# A nanobody against an mRNA cap-binding protein

The target is an mRNA cap-binding protein from Ochrophyta.

Target sequence: MSTPSIPKTDLQNKWTLWYDNPRLQKPNETWLDNLKNCSTFSTVEDFWQVYNNVLPASRMGCNSNYHLFKEGTMPMWEDKSNKEGGKWIITIPKADSKKGKVDEWWLYTTLAMIGETMDENGLEVCGAVVSIRKSQDRLALWIRGSEEKVSVAIGQRWKVALEVSDRTVLKFQTHKDATKNNSSFKNKDLYEC

Starting nanobody, numbered sequentially rather than by an antibody scheme: QVQLQESGGGLVQAGGSLRLSCAASGSTDFILAMGWYRQAPGKEREFVAGIQIGGSTNYADSVKGRFTISRDNDTVYLQMNSLKPEDTAVYYCAAGEEPYSPRSMRADYWGQGTQVTVSS

Here is the predicted structure of the unmutated complex.
């Protein structure tokens, strides 16, 4: 008698986890040469297989990043899905990160993203990035557009997913190249929530 | 919050040299690239040179072979040799938090600028 396999639970989208560390890039390499494709998944079970079998974000070396993006979208601002949009950013002091905050917030972010709870139709959120640095760490949520009403709504839903208070401030930045701006000191943070 | 402070500008005769410095301070943990742009009166700001955290450099065609960018921790230097009157501009230090693009450095922070004037 054979036991039937249990069907996996499909996600709405396919997602790719990437890793890089620009500090480890050799002089003759591009950033893209240093960008590692870790896994692509499209089920809840496969997400946990990947998540449970890579290093926790807090254990990555300094300057390391994880990028979790929709399949087919490169984790770079020049990608057509990212180019006209931006990112919400939250920064974590290293003391809080060492107590587990960065791993907690990375998990909450990735779950909310693959569960599609932060944008109405899954059309705006492109991916998320966790970055490990010397004195502080950062999470970023990348979105396709930069229209204020839509961007702020997503930022507010991200705050809910992170379980942070109203006093916690997220900042939104567009990806647009500022090199053509004739003003030397334009505010790079476009929105806050 | 990152602050960028340029120094080393000035007046020099054509064929001469200058060395610009830019020190980054504040929350520099997320800076992945630093570099220089310049802007002559009535013209758009243009990329000059950039260096990323791993040491890779890029230069505008107009300065290749004459300018050298280097970095020591959070300070970046631009050695400018064989200066021409066309190099006259305000030079701005820039810093970016995204990986260095082969086409240009993405600038997230700007310095106040330092004047370089090359007389004929």
């Amino acid at each position: 008698m054979s036991t039937p396999s249990i069907p996996k639970t499909d996600l709405q989208n396919k997602w790719t986890l990437w890793y890089d560390n620009p500090r480890l890039q050799k002089p003759n390499e591009t950033w893209l040469d240093n960008l590692k494709n870790c896994s692509t998944f499209s089920t809840v079970e496969d997400f946990w297989q990947v998540y449970n079998n890579v290093l926790p974000a807090s254990r990555m070396g300094c300057n390391s990043n994880y990028h979790l993006f929709k399949e087919g979208t490169m984790p770079m601002w020049e990608d057509k899905s990212n180019k006209e949009g931006g990112k919400w950013i939250i920064t974590i002091p290293k003391a809080d990160s060492k107590k587990g905050k960065v791993d907690e917030w990375w998990l909450y972010t990735t779950l909310a993203m693959i569960g599609e709870t932060m944008d109405e139709n899954g059309l705006e959120v492109c991916g998320a990035v966790v970055s490990i640095r010397k004195s502080q760490d950062r999470l970023a949520l990348w979105i396709r557009g930069s229209e204020e009403k839509v961007s702020v709504a997503i930022g507010q839903r991200w705050k809910v997913a992170l379980e942070v208070s109203d006093r916690t401030v997220l900042k939104f930045q567009t990806h647009k190249d500022a090199t053509k701006n004739n003003s030397s000191f334009k505010n790079k943070d476009l929105y806050e929530c | 919050q990152v602050q960028l402070q340029e120094s080393g500008g000035g007046l020099v005769q054509a064929g001469g040299s200058l060395r610009l410095s830019c020190a980054a301070s504040g929350s520099t943990d997320f800076i992945l690239a630093m570099g220089w742009y310049r802007q002559a009166p009535g013209k758009e700001r243009e990329f000059v040179a950039g260096i990323q955290i791993g040491g890779s450099t890029n230069y505008a065609d107009s300065v290749k072979g004459r300018f050298t960018i280097s970095r020591d921790n959070d300070t970046v230097y631009l050695q400018m040799n064989s200066l021409k009157p066309e190099d006259t501009a305000v030079y701005y230090c820039a810093a970016g938090e995204e990986p260095y693009s082969p086409r240009s450095m993405r600038a997230d922070y700007w310095g106040q600028g330092t004047q370089v004037t090359v007389s004929s």

All structures and binding changes here are computed predictions, not laboratory measurements.

## CDR1, CDR2 and their neighbours

The binder's L32, in CDR1, rests against target P22. Following L32->Y, how does binding compare with the starting design?

Prediction: It binds better. Tyrosine keeps P22, reaches target W31 and hydrogen-bonds to target Q25, so its ring and hydroxyl probably suit this partly polar patch. Binder P99 also gains a backbone hydrogen bond to target W77. This variant becomes the working design.

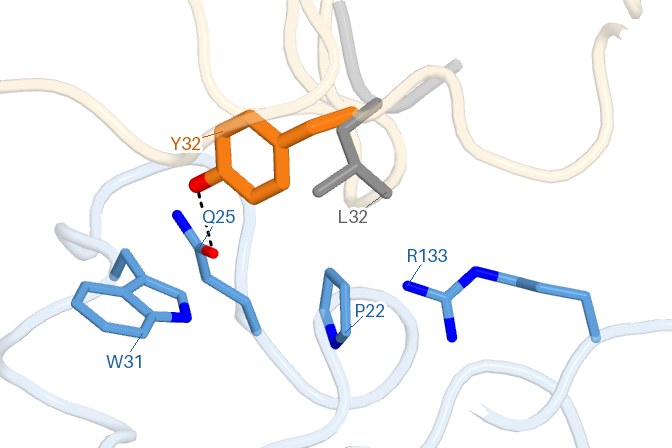
L32->Y beside target P22, Q25, W31 and R133, with the old side chain gray, the new one orange and target residues blue. The close-ups each come from a single predicted structure, whose polar contacts are dashed; the text counts only contacts that most of the models share.

Binder S56 hydrogen-bonds to the target backbone at P27 and E29, while binder P99 meets target W31 and W77. Does S56->R + P99->I improve affinity over the working design?

Prediction: No, affinity drops. Arginine lies along target P27, E29 and T30 without serine's hydrogen bonds. Isoleucine only grazes W31, and the bond to W77 is gone. Either swap could be responsible.

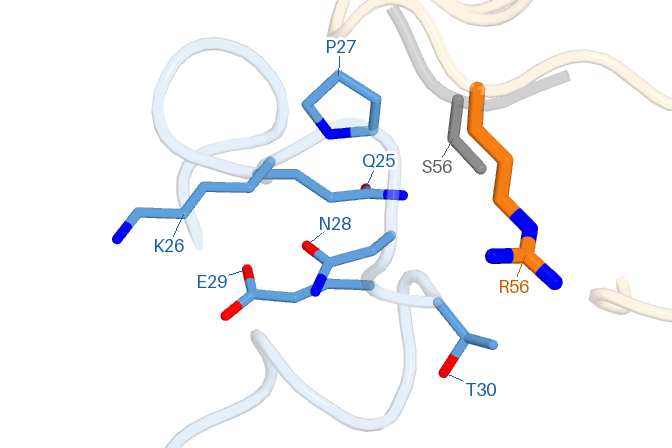
S56->R beside the target stretch from Q25 to T30.

Binder Y32 engages target P22, Q25 and W31, whereas binder G54 merely brushes P22, Q25 and P27. What does Y32->I + G54->M do to binding strength?

Prediction: Binding strength decreases. Isoleucine scarcely reaches P22, methionine adds no firm contact, and binder Q52 loses its hydrogen bond to Q25. Removing the tyrosine is the likelier cause, though the swaps are not separated.

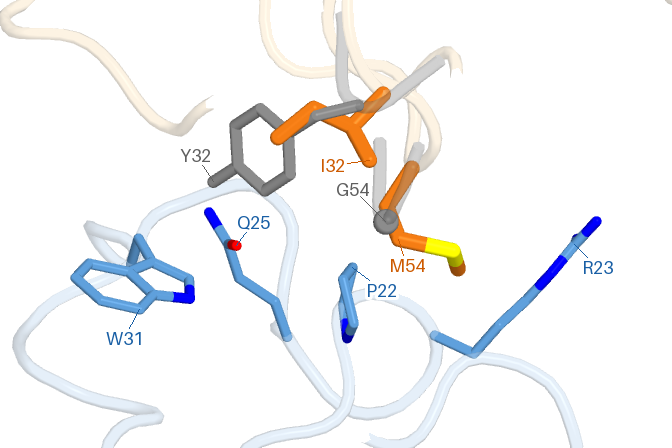
Y32->I + G54->M with target P22, R23, Q25 and W31.

Binder D29 sits against the target's R133 to Q136 stretch, hydrogen-bonding to R133, K134 and S135. Binder S56 bonds to target P27 and E29. Is D29->L + S56->N an upgrade or a downgrade?

Prediction: A large downgrade. Leucine finds no lasting contact, and neighbouring F30 shifts from target S131, Q136 and D137 toward P22 and N63. Asparagine keeps serine's hydrogen bonds and adds others, which points to the missing aspartate as the problem.

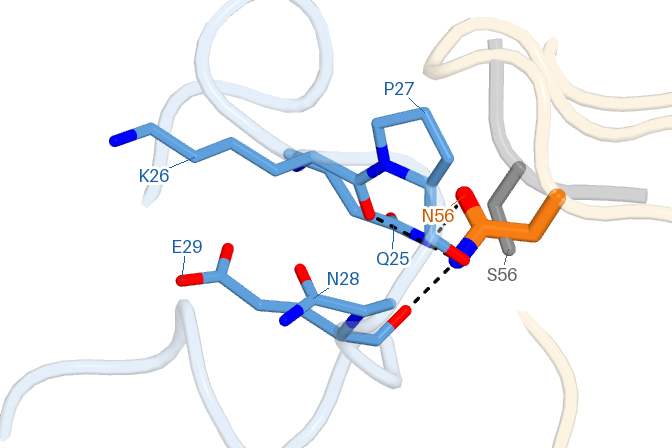
S56->N alongside target Q25, K26, P27, N28 and E29.

## CDR3 and the edges of the interface

The binder's R106 lies against target W77 and H175 and hydrogen-bonds to the latter, despite the like charge of target K87 nearby. After R106->D, how does binding compare with the working design?

Prediction: It binds worse. Aspartate keeps W77 but loses H175 and puts a negative charge near target E78. Binder P99's bond to W77 also disappears. Shorter reach and repulsion are both plausible causes.

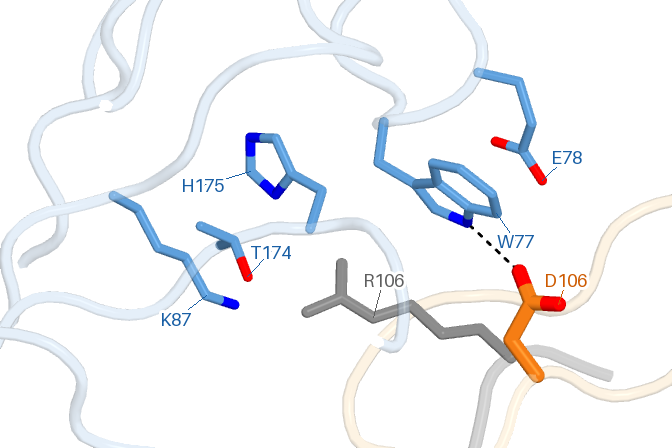
R106->D among target W77, E78, K87, T174 and H175.

Binder T57, in CDR2, has no lasting contact with the target. Can anyone say whether T57->E improves affinity?

Prediction: No, affinity is steady. Glutamate finds no partner either, which probably explains why the added charge matters little. The working design keeps threonine.

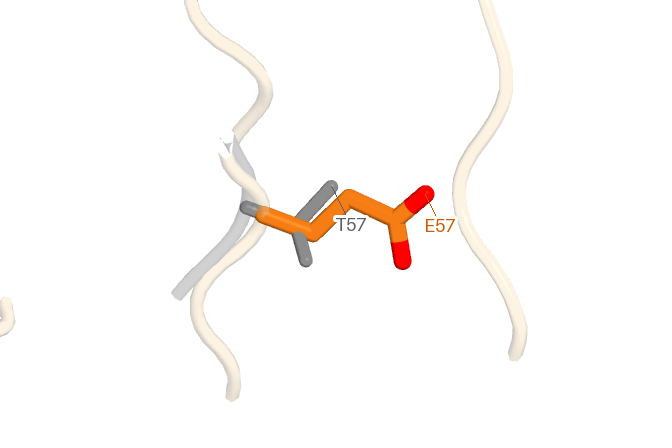
T57->E, with no target residue close enough to draw.

Binder I53 leans on target P22 and R23, and binder P99 on target W31, with its backbone bonded to W77. What is the impact of I53->F + P99->F?

Prediction: Binding strength decreases sharply. F53 retains only R23, while F99 touches W31 but gives up the W77 bond. Binder Y32 also loses W31. The two rings may be too bulky for the existing arrangement.

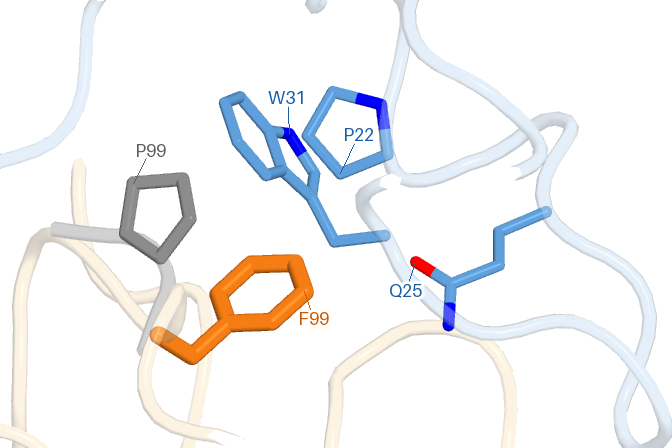
P99->F with target P22, Q25 and W31.

Now take binder P99 by itself, with those same contacts to target W31 and W77. Is P99->F alone an upgrade or a downgrade from the working design?

Prediction: A downgrade. Phenylalanine again meets W31 without the backbone bond, and binder R106 loses W77 too. Proline's constrained backbone may hold the loop in a helpful shape. The milder loss suggests that I53->F added harm in the paired variant.

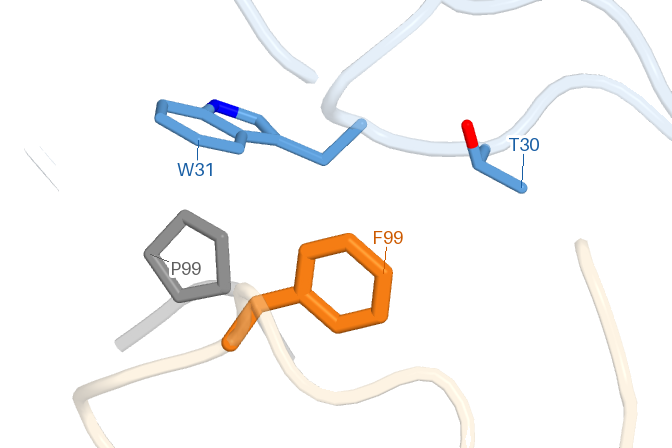
P99->F next to target T30 and W31.

Binder Y109 makes no consistent target contact in the working design. Following Y109->F, how does binding compare?

Prediction: It binds comparably. Phenylalanine settles against target K188, while binder D29 loses its bond to the backbone of target K134. The hydroxyl seems dispensable, but the swap is not carried forward.

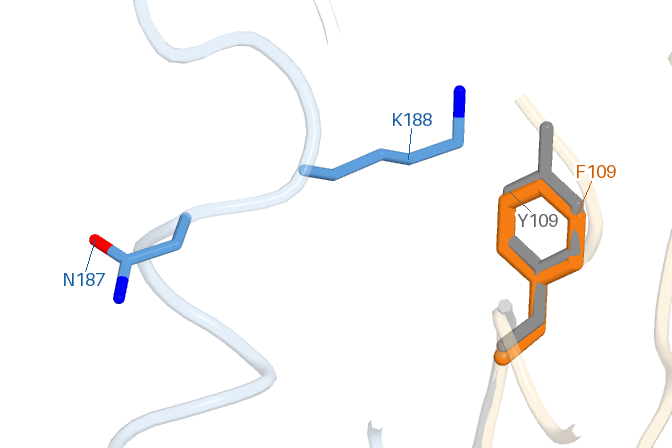
Y109->F near target N187 and K188.

Recall that binder R106 touches target W77 and hydrogen-bonds to target H175. Would R106->K improve affinity?

Prediction: No, affinity holds about level. Lysine reaches both residues without that hydrogen bond. Set beside the aspartate result, this suggests that a long, positive side chain is enough here. The working design retains arginine.

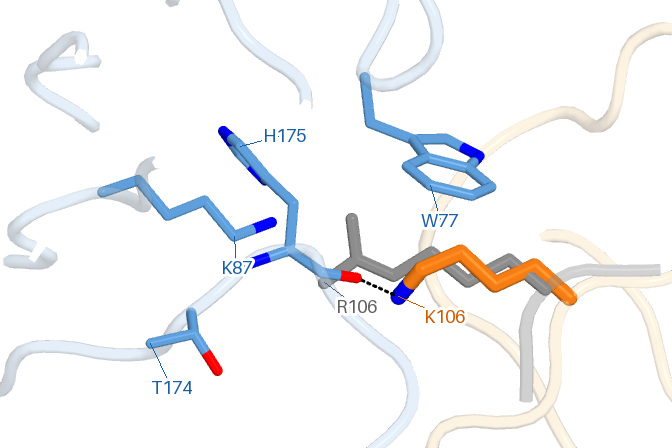
R106->K with target W77, K87, T174 and H175.

Binder M105 only skims target T179. How does M105->P affect binding strength?

Prediction: Binding strength is essentially unaffected. Proline makes the same glancing contact, so this position probably contributes little and tolerates a stiffer backbone. Methionine stays.

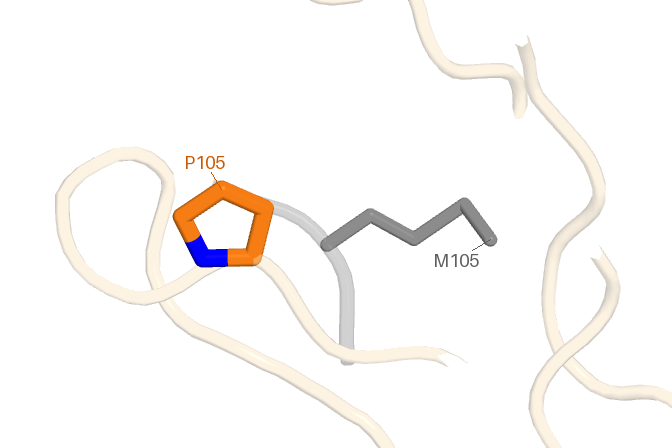
M105->P, with no target residue near enough to appear.

## The CDR1 and CDR3 contact patches

Binder F30 nestles against target S131, R133, Q136, D137 and R138, while binder D108 hardly reaches target K186. Is F30->E + D108->Q an upgrade or a downgrade?

Prediction: A large downgrade. The binder cannot be placed reliably on the target, so there are no new contacts to interpret. Losing the well-packed ring is the more plausible cause, but neither swap is tested alone.

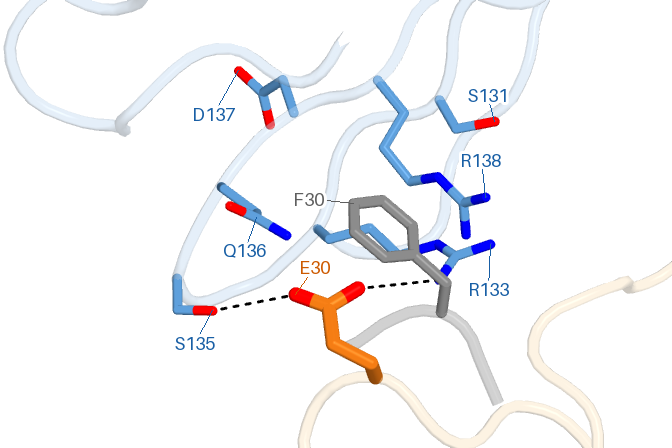
F30->E with target S131, R133 and S135 through R138.

Return to binder P99, its ring against target W31 and its backbone bonded to target W77. With P99->L, how does the binder compare with the working design?

Prediction: It binds far worse. Leucine makes only faint contact with W31 and lacks the W77 bond. Binder Y32 and E98 also lose target W31 and W142, respectively. Isoleucine, phenylalanine and leucine all forfeit the same bond, suggesting that hydrophobicity cannot replace proline's geometry.

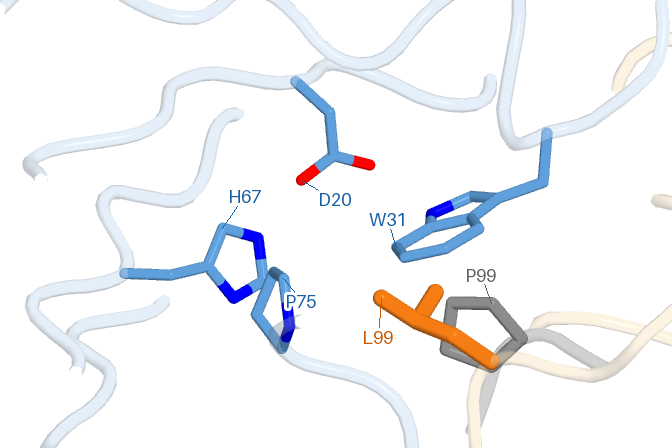
P99->L among target D20, W31, H67 and P75.

Binder D29 hydrogen-bonds to target R133, K134 and S135 and also touches Q136. Does D29->G improve affinity?

Prediction: No, affinity falls. Glycine preserves only the backbone bond to R133, and binder F30 loses target D137. This single swap supports the idea that the aspartate side chain fastens CDR1 to the target loop.

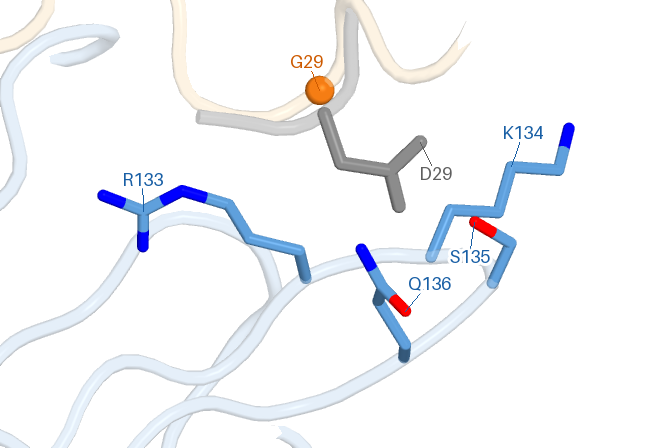
D29->G beside target R133, K134, S135 and Q136.

Binder S27 lightly touches target Q136, close to the hydrogen bonds that D29 makes with that target loop. What is the effect of S27->T + D29->Y on binding strength?

Prediction: It decreases greatly. Threonine has no stable contact, and tyrosine lies against target R133, Q136 and R138 without aspartate's hydrogen bonds. Binder F30 shifts just as it does in the variant containing D29->L. A bulky replacement at 29 may both remove bonds and displace its neighbour, although S27->T could contribute.

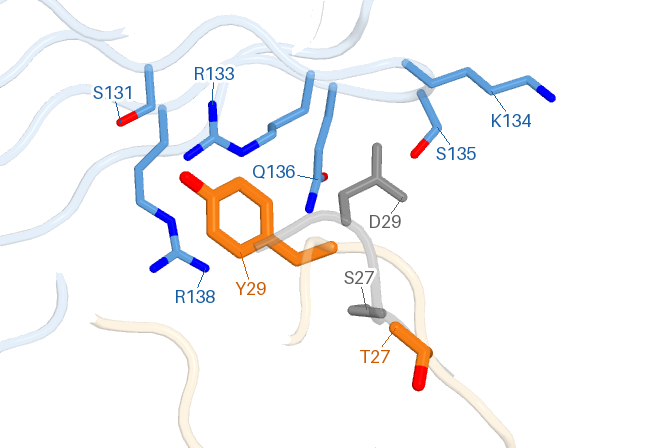
S27->T + D29->Y with target S131, R133 through Q136, and R138.

Binder E98 forms a salt bridge with target K87 and rests on target W142, while binder Y100 just brushes target W77 and E78. Is E98->L + Y100->S an upgrade or a downgrade?

Prediction: An upgrade. Leucine gives up the salt bridge but contacts both W77 and W142, and serine hydrogen-bonds to E78. The backbone of binder A107 also gains a bond to target T179. A nonpolar side chain plausibly suits the tryptophans, and a small hydroxyl donor the acid, but neither swap can be credited alone. Both enter the working design.

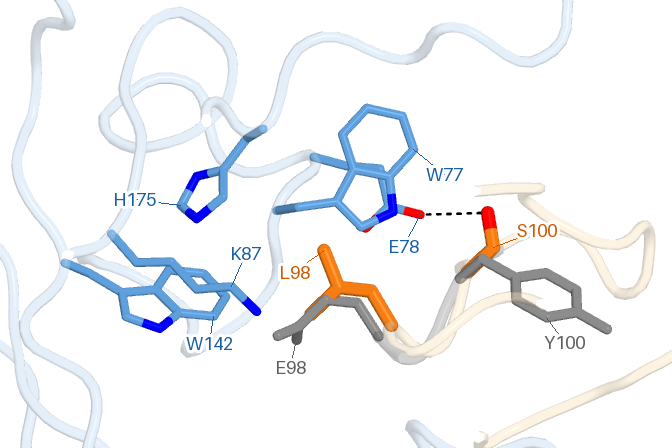
E98->L + Y100->S among target W77, E78, K87, W142 and H175.

## The whole interface

The best design carries L32->Y + E98->L + Y100->S. It is predicted to bind far better than the starting nanobody, and its interface is modelled with confidence.

Final sequence: QVQLQESGGGLVQAGGSLRLSCAASGSTDFIYAMGWYRQAPGKEREFVAGIQIGGSTNYADSVKGRFTISRDNDTVYLQMNSLKPEDTAVYYCAAGELPSSPRSMRADYWGQGTQVTVSS

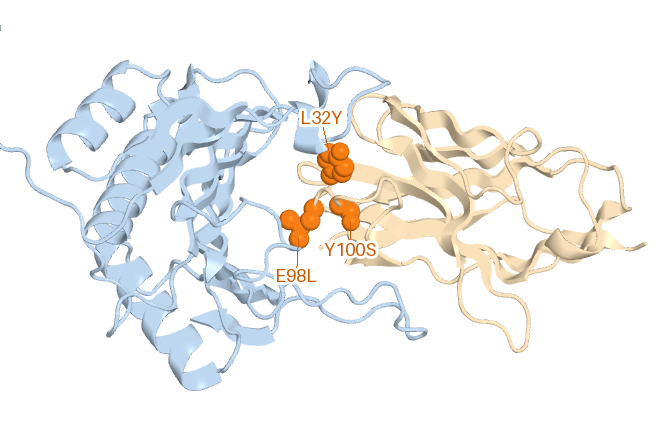
The final complex, with the target pale blue, the binder pale orange and the side chains that differ from the start as orange spheres.

So what does this target want from a binder? In CDR1, the predictions favor aspartate at 29 to hydrogen-bond around target S135, and tyrosine at 32 to span target P22, Q25 and W31. Keeping the ring of binder F30 and the aliphatic I53 of CDR2 also appears helpful, on the evidence of paired swaps.

In CDR3, they favor proline at 99 and a long, positive residue at 106. They also favor, as a pair, leucine at 98 against target W77 and W142 and serine at 100 facing target E78. Binder positions 57, 105 and 109 tolerate the swaps tried without predicted gain.

The predictions argue against stripping the hydrogen bonds from position 29, trading proline 99 for a larger hydrophobic residue, or placing an acid at 106 near target E78.